# Mutants of a minibinder against a Flavobacteriales protein

The target was the large polyvalent protein-associated domain-containing protein from Flavobacteriales.

Target sequence: MQITEQKDLKAEELRTAIRSVMTRVAQKYGAGSARYANYGSDSLAKQNDADLLVTAKRVVRVGTANLNDLAGEGLQVSHLNKITELNDEFNDLLIEQKLKIGERDIQQEDRVEDGNKIYMLLTKYTQTGQDIWESSDVAKYNDYIIYNTPSGEEPPEDPQL

Starting minibinder: MSEEERRERRERLSRRVREFIREEVRRRLERMIREGATEAQVDSLEELFEQLRKVPGFRDIAEEFEEELEEIRRRVR

Modelled complex:
């Protein structure tokens, strides 16, 4: 509940920072232009959390590519860096929310073991580990990859043959 | 929030992820030791340990509990 509130406040900070950039983009190209639409900020206020993360990255990428073109409208790299910083913080809060929900669900469910449930948890938490480090530390991100045995390793002997 | 504070938060979240997996493995082993296990349950747990070994961040969890798993396998016979 408190983490959900923090996440929602961070999302709105992020939207505000994106809108500041998009105001400059509209000044340069017009809000109805294809150049404006390429930033992917349509319906920003109604985007869900996952879409907002993606939009923020796209605005930074496209804004960086157009930085010189938008200099006359006052766009600075610091505006784009602020979006990245807020998006990283937003992503961290989303991960914390996911972990808190997972902790609650595990505590509420029957603890009698089911092999499929453990596999589902392993899959979920390797993905969560990847999500934590995806943009910040490739070595730590790699700690949560499932490394399958390469093709060509000796198959186990079949004891029934 | 500073880069150092963000990294500390991510380290903390990462430890929570590892602890969830460790606690689920521990609870399952303790239950099997206490109550016994079917052949199918042991097969499933051995497969889980194989998967844990494929994930560098979880490999030490499989190593930590390998002796308990082997003892449970012996009891099923």
């Amino acid at each position: 509940m408190q983490i959900t509130e923090q996440k929602d406040l961070k999302a709105e900070e992020l939207r505000t920072a994106i809108r500041s950039v998009m105001t400059r983009v509209a000044q340069k190209y017009g809000a109805g232009s294809a150049r404006y639409a390429n930033y992917g900020s349509d319906s920003l206020a109604k985007q869900n959390d996952a879409d907002l993360l993606v939009t923020a990255k796209r605005v930074v990428r496209v804004g960086t590519a157009n930085l010189n073109d938008l200099a006359g409208e006052g766009l600075q790299v610091s505006h784009l860096n602020k979006i990245t910083e807020l998006n990283d913080e937003f992503n961290d809060l989303l991960i914390e929310q996911k972990l808190k929900i997972g902790e609650r669900d595990i505590q509420q469910e029957d603890r009698v073991e089911d092999g499929n449930k453990i596999y589902m948890l392993l899959t979920k938490y390797t993905q969560t580990g990847q999500d934590i480090w995806e943009s910040s530390d490739v070595a730590k991100y790699n700690d949560y990859i499932i490394y399958n045995t390469p093709s060509g390793e000796e198959p186990p002997e079949d004891p029934q043959l | 929030m500073s880069e150092e504070e963000r990294r500390e938060r991510r380290e903390r979240l990462s430890r929570r992820v590892r602890e969830f997996i460790r606690e689920e493995v521990r609870r399952r082993l303790e239950r099997m030791i206490r109550e016994g296990a079917t052949e199918a349950q042991v097969d499933s747990l051995e497969e889980l340990f194989e998967q844990l070994r494929k994930v560098p961040g979880f490999r030490d969890i499989a190593e930590e509990f390998e002796e308990e798993l082997e003892e449970i396998r012996r009891r099923v016979r």

All structures and binding outcomes here are predictions, and none was checked by experiment.

## R7W/L13N/E47V/L52F

In the starting design, the first baseline, binder R7 lay against target W133 and formed a salt bridge with D137. L13 packed against target I95, E96, L99 and I132, while E47 rested on Y119 and L52 grazed L122.

The mutant scored below the baseline and was dropped. The model could not place it reliably. Putting a polar asparagine on a largely hydrophobic patch may have hurt, but the four mutations could not be separated.

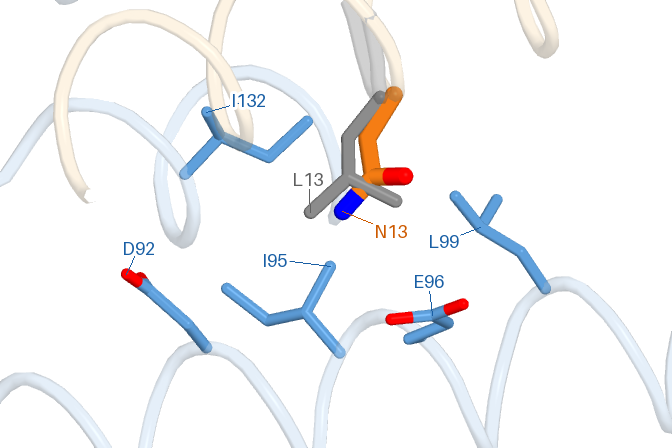
L13N laid onto the baseline pose near target I95, E96, L99 and I132, with the old side chain gray, the new one orange and target residues blue. In every panel, a dashed line is a polar contact in that particular model; a bond that most other predictions lack is treated as absent in the text.

## R27W

Binder R27, in helix 1, had no consistent contact with the target.

Tryptophan was predicted to diminish binding and was not kept. The binding mode became uncertain, which the arginine's contacts did not explain.

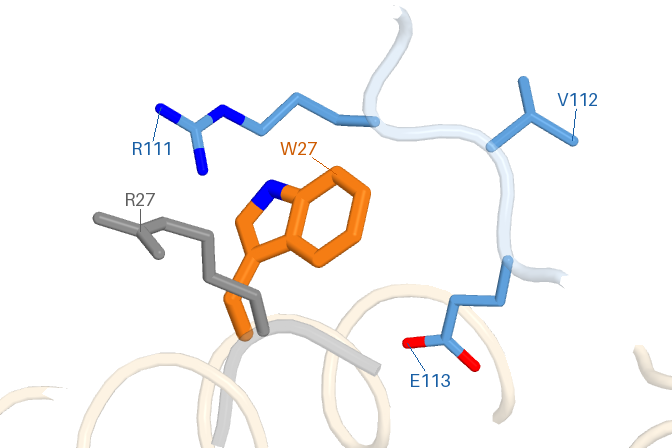
R27W laid onto the baseline pose near target R111, V112 and E113.

## P56A

Binder P56, in the loop after helix 2, packed against target D143 and Y147.

By the model, the alanine mutant was less likely to bind, and proline stayed. No dependable pose emerged. Proline restricts the backbone, so it may have shaped the loop as well as supplying contact surface.

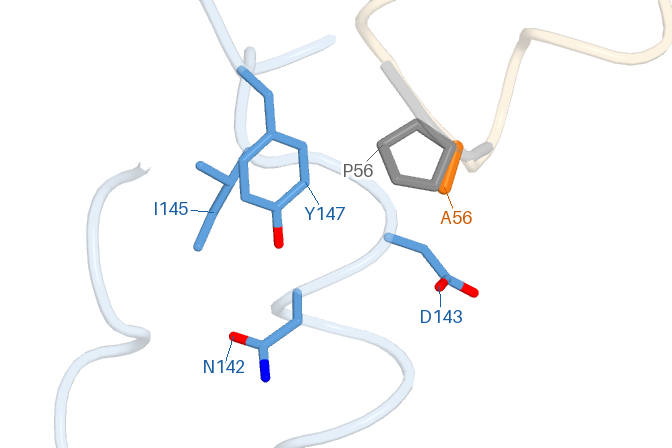
P56A with target N142, D143, I145 and Y147.

## R28F

Binder R28, in helix 1, touched target I118 and formed a salt bridge with E113.

Phenylalanine was predicted to be tolerated but brought no gain, so the baseline stood. The ring lay against target D114, G115 and I118, and this packing perhaps offset the lost charge pair.

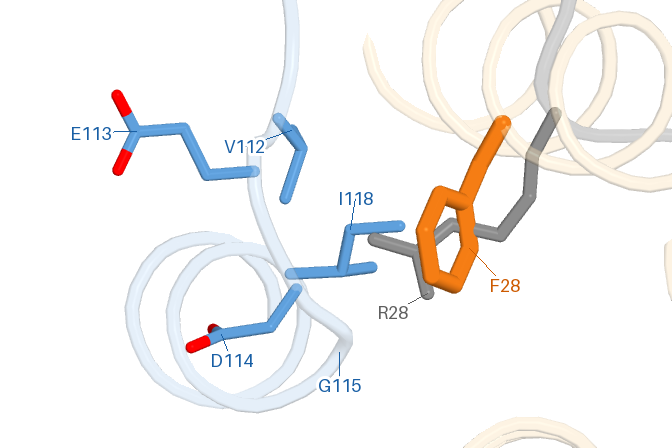
R28F with target E113, D114, G115 and I118.

## V17L

Binder V17, in helix 1, packed against target L99, Y125 and T128.

The mutant scored level with the baseline and was not adopted. Leucine kept those partners and reached Y144, while binder L13 lost contact with target L99. The site seemed to accept either aliphatic side chain.

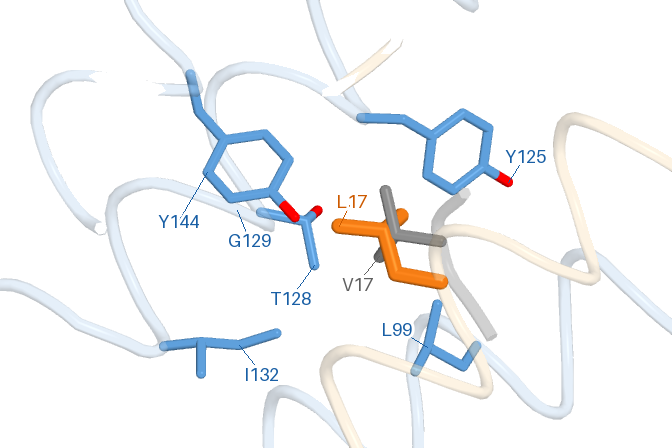
V17L with target L99, Y125, T128 and Y144.

## E24A

Binder E24, in helix 1, only brushed target I106 and L121.

Alanine was predicted to be advantageous, and the mutant became the baseline. A24 itself made little contact, but binder F20 now met target G102, and R27 hydrogen-bonded to the backbone of I106. Removing a charge from beside hydrophobic residues probably let the helix settle more comfortably.

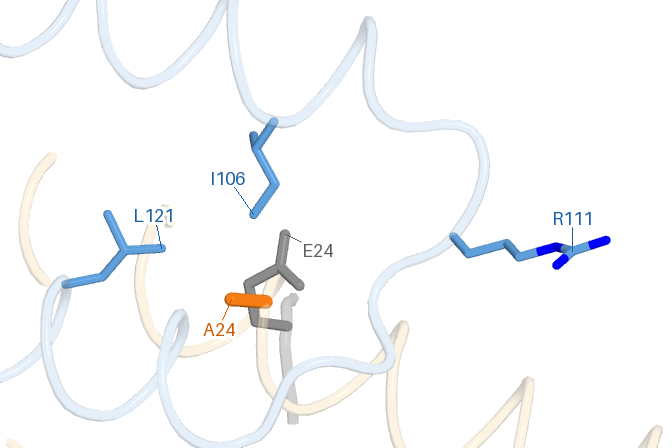
E24A with target I106, R111 and L121.

## R6E

Binder R6, early in helix 1, made marginal contact with target E85.

The charge reversal was predicted to be damaging and was discarded. It left no reliable pose. Target E85, D88, E89 and D92 make this region acidic, so a glutamate was plausibly repelled even without close contact.

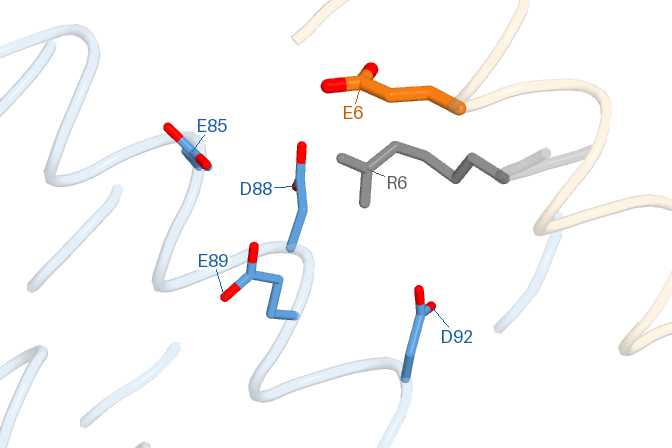
R6E with target E85, D88, E89 and D92.

## R28Y

In the current baseline, binder R28 hydrogen-bonded to the backbone of target E113 and packed against E113, D114 and I118.

Tyrosine was predicted to boost binding and was carried forward. It kept that packing, extended it to G115 and hydrogen-bonded to the G115 backbone. Binder I21 also reached target L122. The hydroxyl may explain why tyrosine helped where phenylalanine had not, although the two were tested on different baselines.

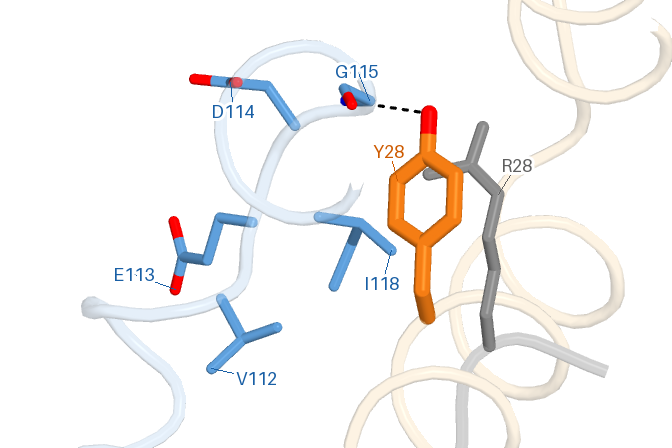
R28Y with target E113, D114, G115 and I118.

## M1D/E11Q/R16Y/P56E

Binder M1 skimmed target E85 and E89. E11 lay on target W133 and paired with K140, R16 touched L99 and formed salt bridges with E96 and E103, and P56 rested on D143 and Y147.

This mutant scored far below the baseline and was rejected. Its position on the target was unresolved. It removed salt bridges, added acids near acidic target residues and replaced the loop proline, any of which could have contributed.

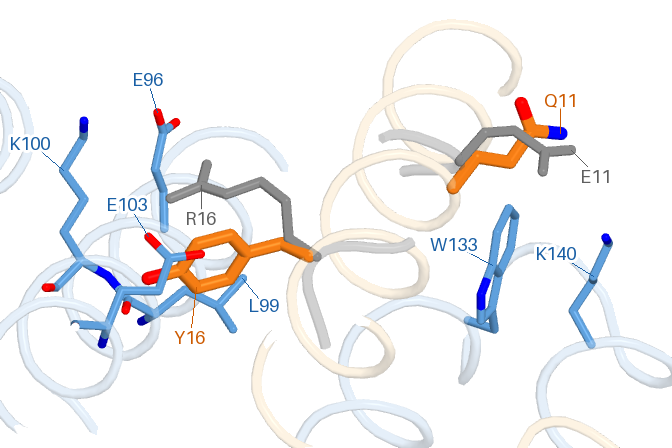
R16Y and E11Q laid onto the baseline pose near target E96, E103, W133 and K140.

## R10E/A24L/R31W/E47W

Binder R10 formed salt bridges with target D88 and D92 and packed against I132 and W133. The others made only glancing contacts: A24 with target I106 and I118, R31 with V112 to D114, and E47 with Y119.

The model rated the combination less likely to bind, and it was set aside. L24 packed against target I106, I118, L121 and L122, W31 met G115, and W47 hardly engaged. E10 had no steady partner, and binder E11 lost its bridge to target K140. The electrostatic losses may have outweighed the added packing, though no mutation was tested alone.

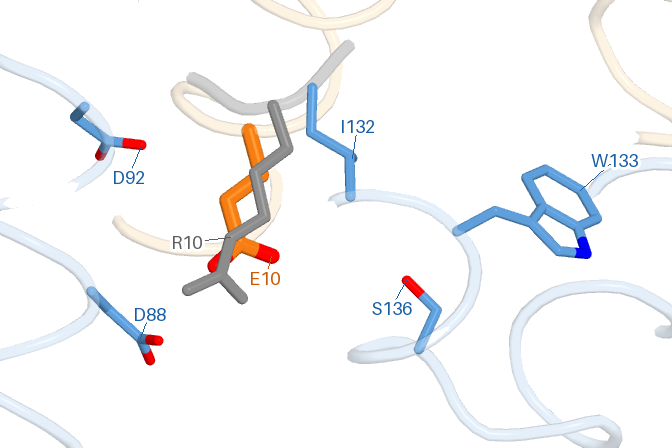
R10E with target D88, D92, I132 and W133.

## R27K

Binder R27 now packed against target I106 and hydrogen-bonded to its backbone.

Predicted binding was essentially unchanged with lysine, and arginine was retained. K27 lost the packing but preserved the hydrogen bond, suggesting that either long, flexible donor would serve.

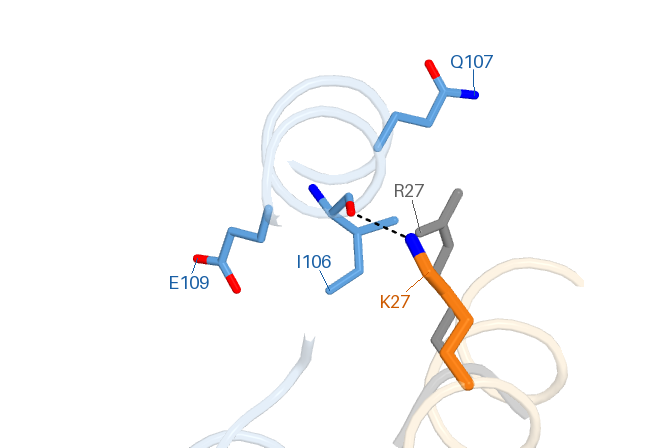
R27K with target I106, Q107 and E109.

## Y28D

Binder Y28 covered target E113, D114, G115 and I118 and hydrogen-bonded to the G115 backbone.

Aspartate was predicted to be severely damaging, so tyrosine stayed. The model found no convincing placement. A short acid probably could not cover this surface and would face repulsion from E113 and D114.

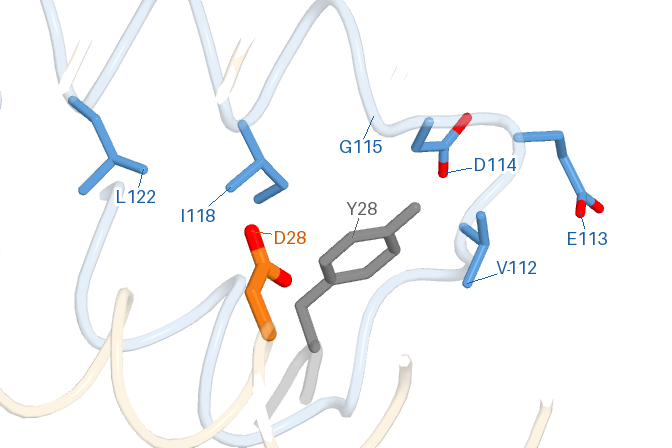
Y28D with target E113, D114, G115 and I118.

## F20I

Binder F20, midway along helix 1, packed against target G102, E103, I106, L121 and Y125.

Isoleucine scored above the baseline and was adopted. It exchanged L121 for L99, while binder I21 picked up target L121. Farther away, R7 gained packing on target W133 and R10 lost its bridge to D92. The smaller, still hydrophobic side chain may have seated the helix better.

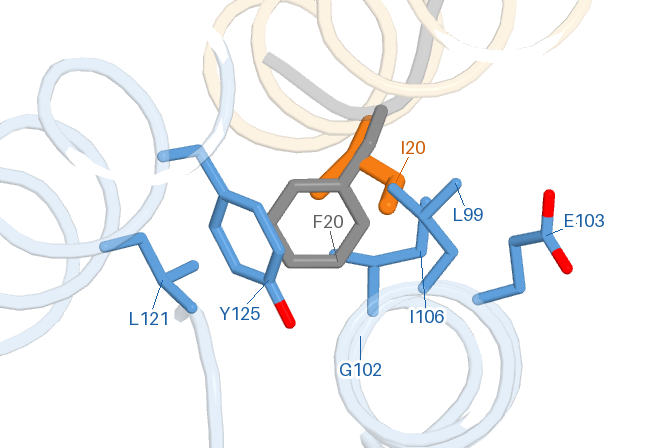
F20I with target L99, G102, E103, I106, L121 and Y125.

## E11M

Binder E11, in helix 1, packed against target W133 and formed a salt bridge with K140.

Methionine was predicted to diminish binding sharply and was not kept. It touched both residues but could not pair with the lysine's charge. Binder R7 also lost its packing on W133, and R31 its bridge to target E109. The glutamate's charge thus appeared to matter more than its bulk.

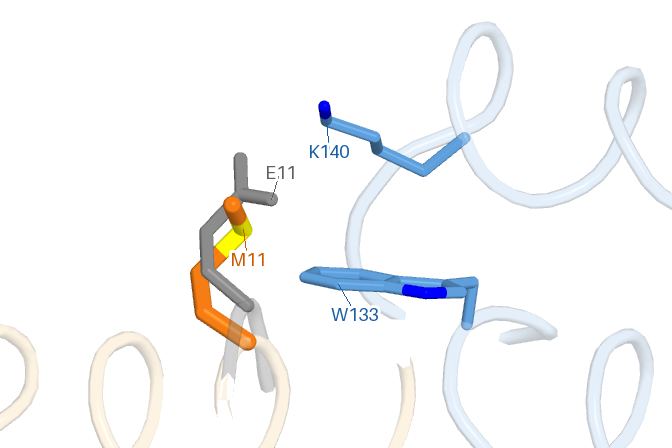
E11M with target W133 and K140.

## V55A

Binder V55, in the loop after helix 2, packed against target Y144 and I146.

By the model, alanine made binding much less likely, and valine remained. A55 touched I146 but no longer reached Y144. Valine's branched side chain probably filled a hydrophobic space that anchored the loop.

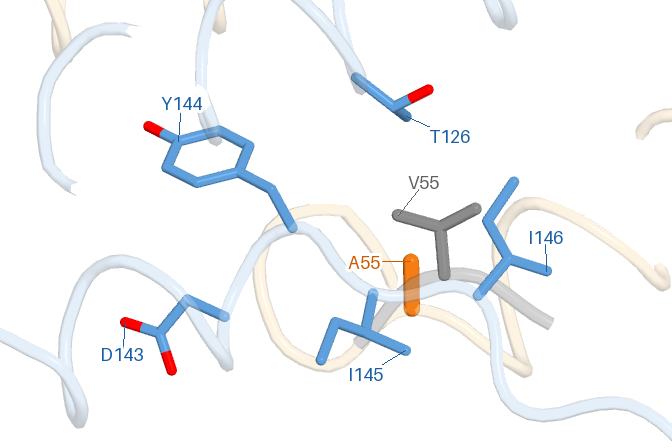
V55A with target T126, Y144 and I146.

## S14A/V17L/E47D/G57A

Binder S14 touched and hydrogen-bonded to target W133, and V17 packed against L99, Y125 and T128. E47 had no stable contact, while G57, in the loop, made a backbone-to-backbone hydrogen bond with target D143.

Together the mutations were predicted to be advantageous, and all four entered the baseline. A57 kept the backbone bond and added packing on target D143 and Y144. L17 kept valine's partners, A14 and D47 made only faint contacts, and R10 regained its bridge to target D92. A better-packed loop was a plausible reason, but no single mutation could be credited, and V17L alone had been neutral earlier.

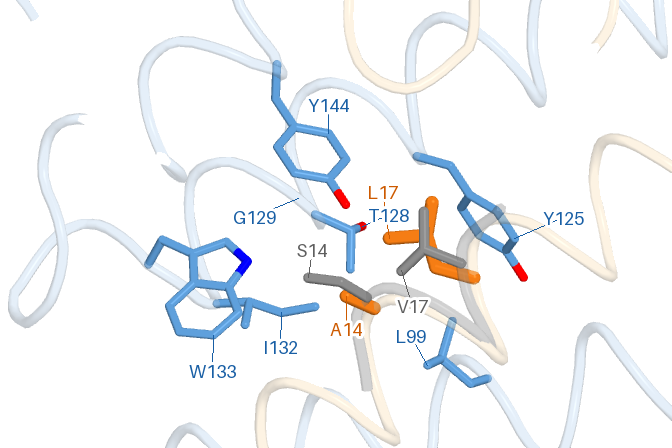
V17L and S14A with target L99, Y125, T128, I132, W133 and Y144.

## L13T/A24Y/R27M/D47E

Binder L13 packed against target D92, I95, E96, L99 and I132, and R27 against I106, with a hydrogen bond to its backbone. A24 lightly touched target I106, I118 and L121, and D47 grazed Y119.

The mutant scored below the baseline and was dropped. Y24 hydrogen-bonded to target D105 and packed against I106, V112 and L121. M27 touched I106 and E109 without a hydrogen bond, and E47 made no steady contact. T13 retained only I132, and binder R10 lost its bridge to target D92. Thinner packing around position 13 was a possible cause, though it was not isolated.

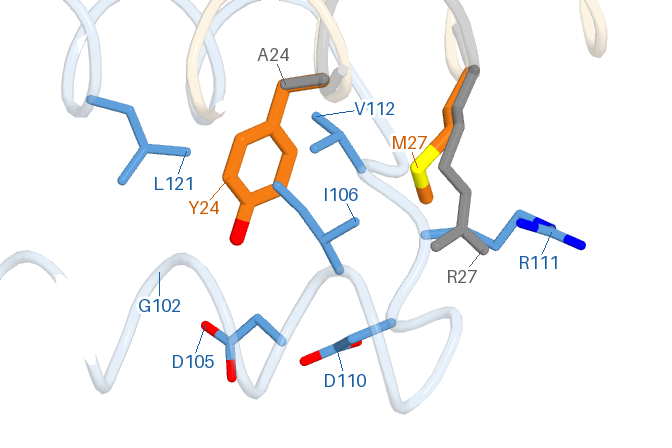
A24Y and R27M with target D105, I106, V112 and L121.

## I20S

Binder I20 packed against target L99, G102, E103, I106 and Y125.

Serine was predicted to be strongly damaging and was rejected. It reached only Y125, and binder L13 lost contact with target I132. A small polar residue probably left underfilled a site that both phenylalanine and isoleucine had covered.

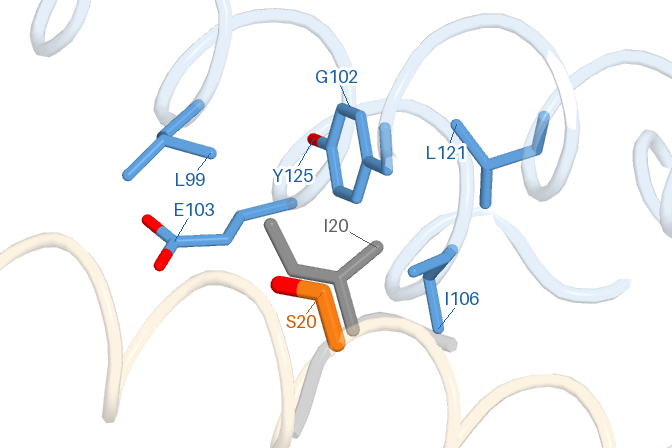
I20S with target L99, G102, E103, I106 and Y125.

## The resulting design and the target's preferences

The best design carried S14A/V17L/F20I/E24A/R28Y/E47D/G57A. It scored far above the start, and its interface was predicted with confidence.

Final sequence: MSEEERRERRERLARRLREIIREAVRRYLERMIREGATEAQVDSLEDLFEQLRKVPAFRDIAEEFEEELEEIRRRVR

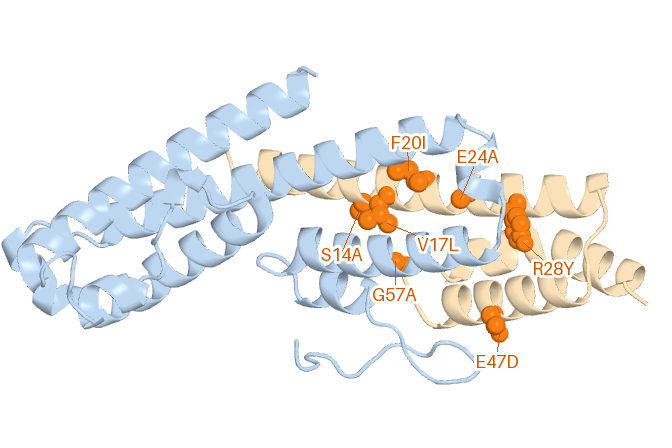
The final complex, with the target pale blue, the binder pale orange and side chains that differ from the start as orange spheres.

The predictions favored a hydrophobic stripe on binder helix 1, with L13, valine or leucine at 17, I20 and I21 covering target I95, L99, I106, L122, Y125 and I132. Isoleucine suited position 20 best of the residues tried. Alanine was preferred to glutamate at 24, and larger hydrophobic residues there appeared only in combinations that scored lower. Farther along, the model favored arginine or lysine at 27 and tyrosine at 28, hydrogen-bonding to the target backbone at I106 and G115.

Around this stripe it favored complementary charges: binder R6, R10 and R16 toward the target's acidic helix, R7 toward D137, and E11 toward K140. A second anchor came from binder V55, P56, A57 and F58, which packed around target D143 to Y147, with L48, Q51 and L52 contacting target I118, Y119 and L122.

The changes to avoid, by these predictions, were acids at binder positions 6 and 28, tryptophan at 27, loss of the charge at 11, small side chains at 20 and 55, and replacement of P56.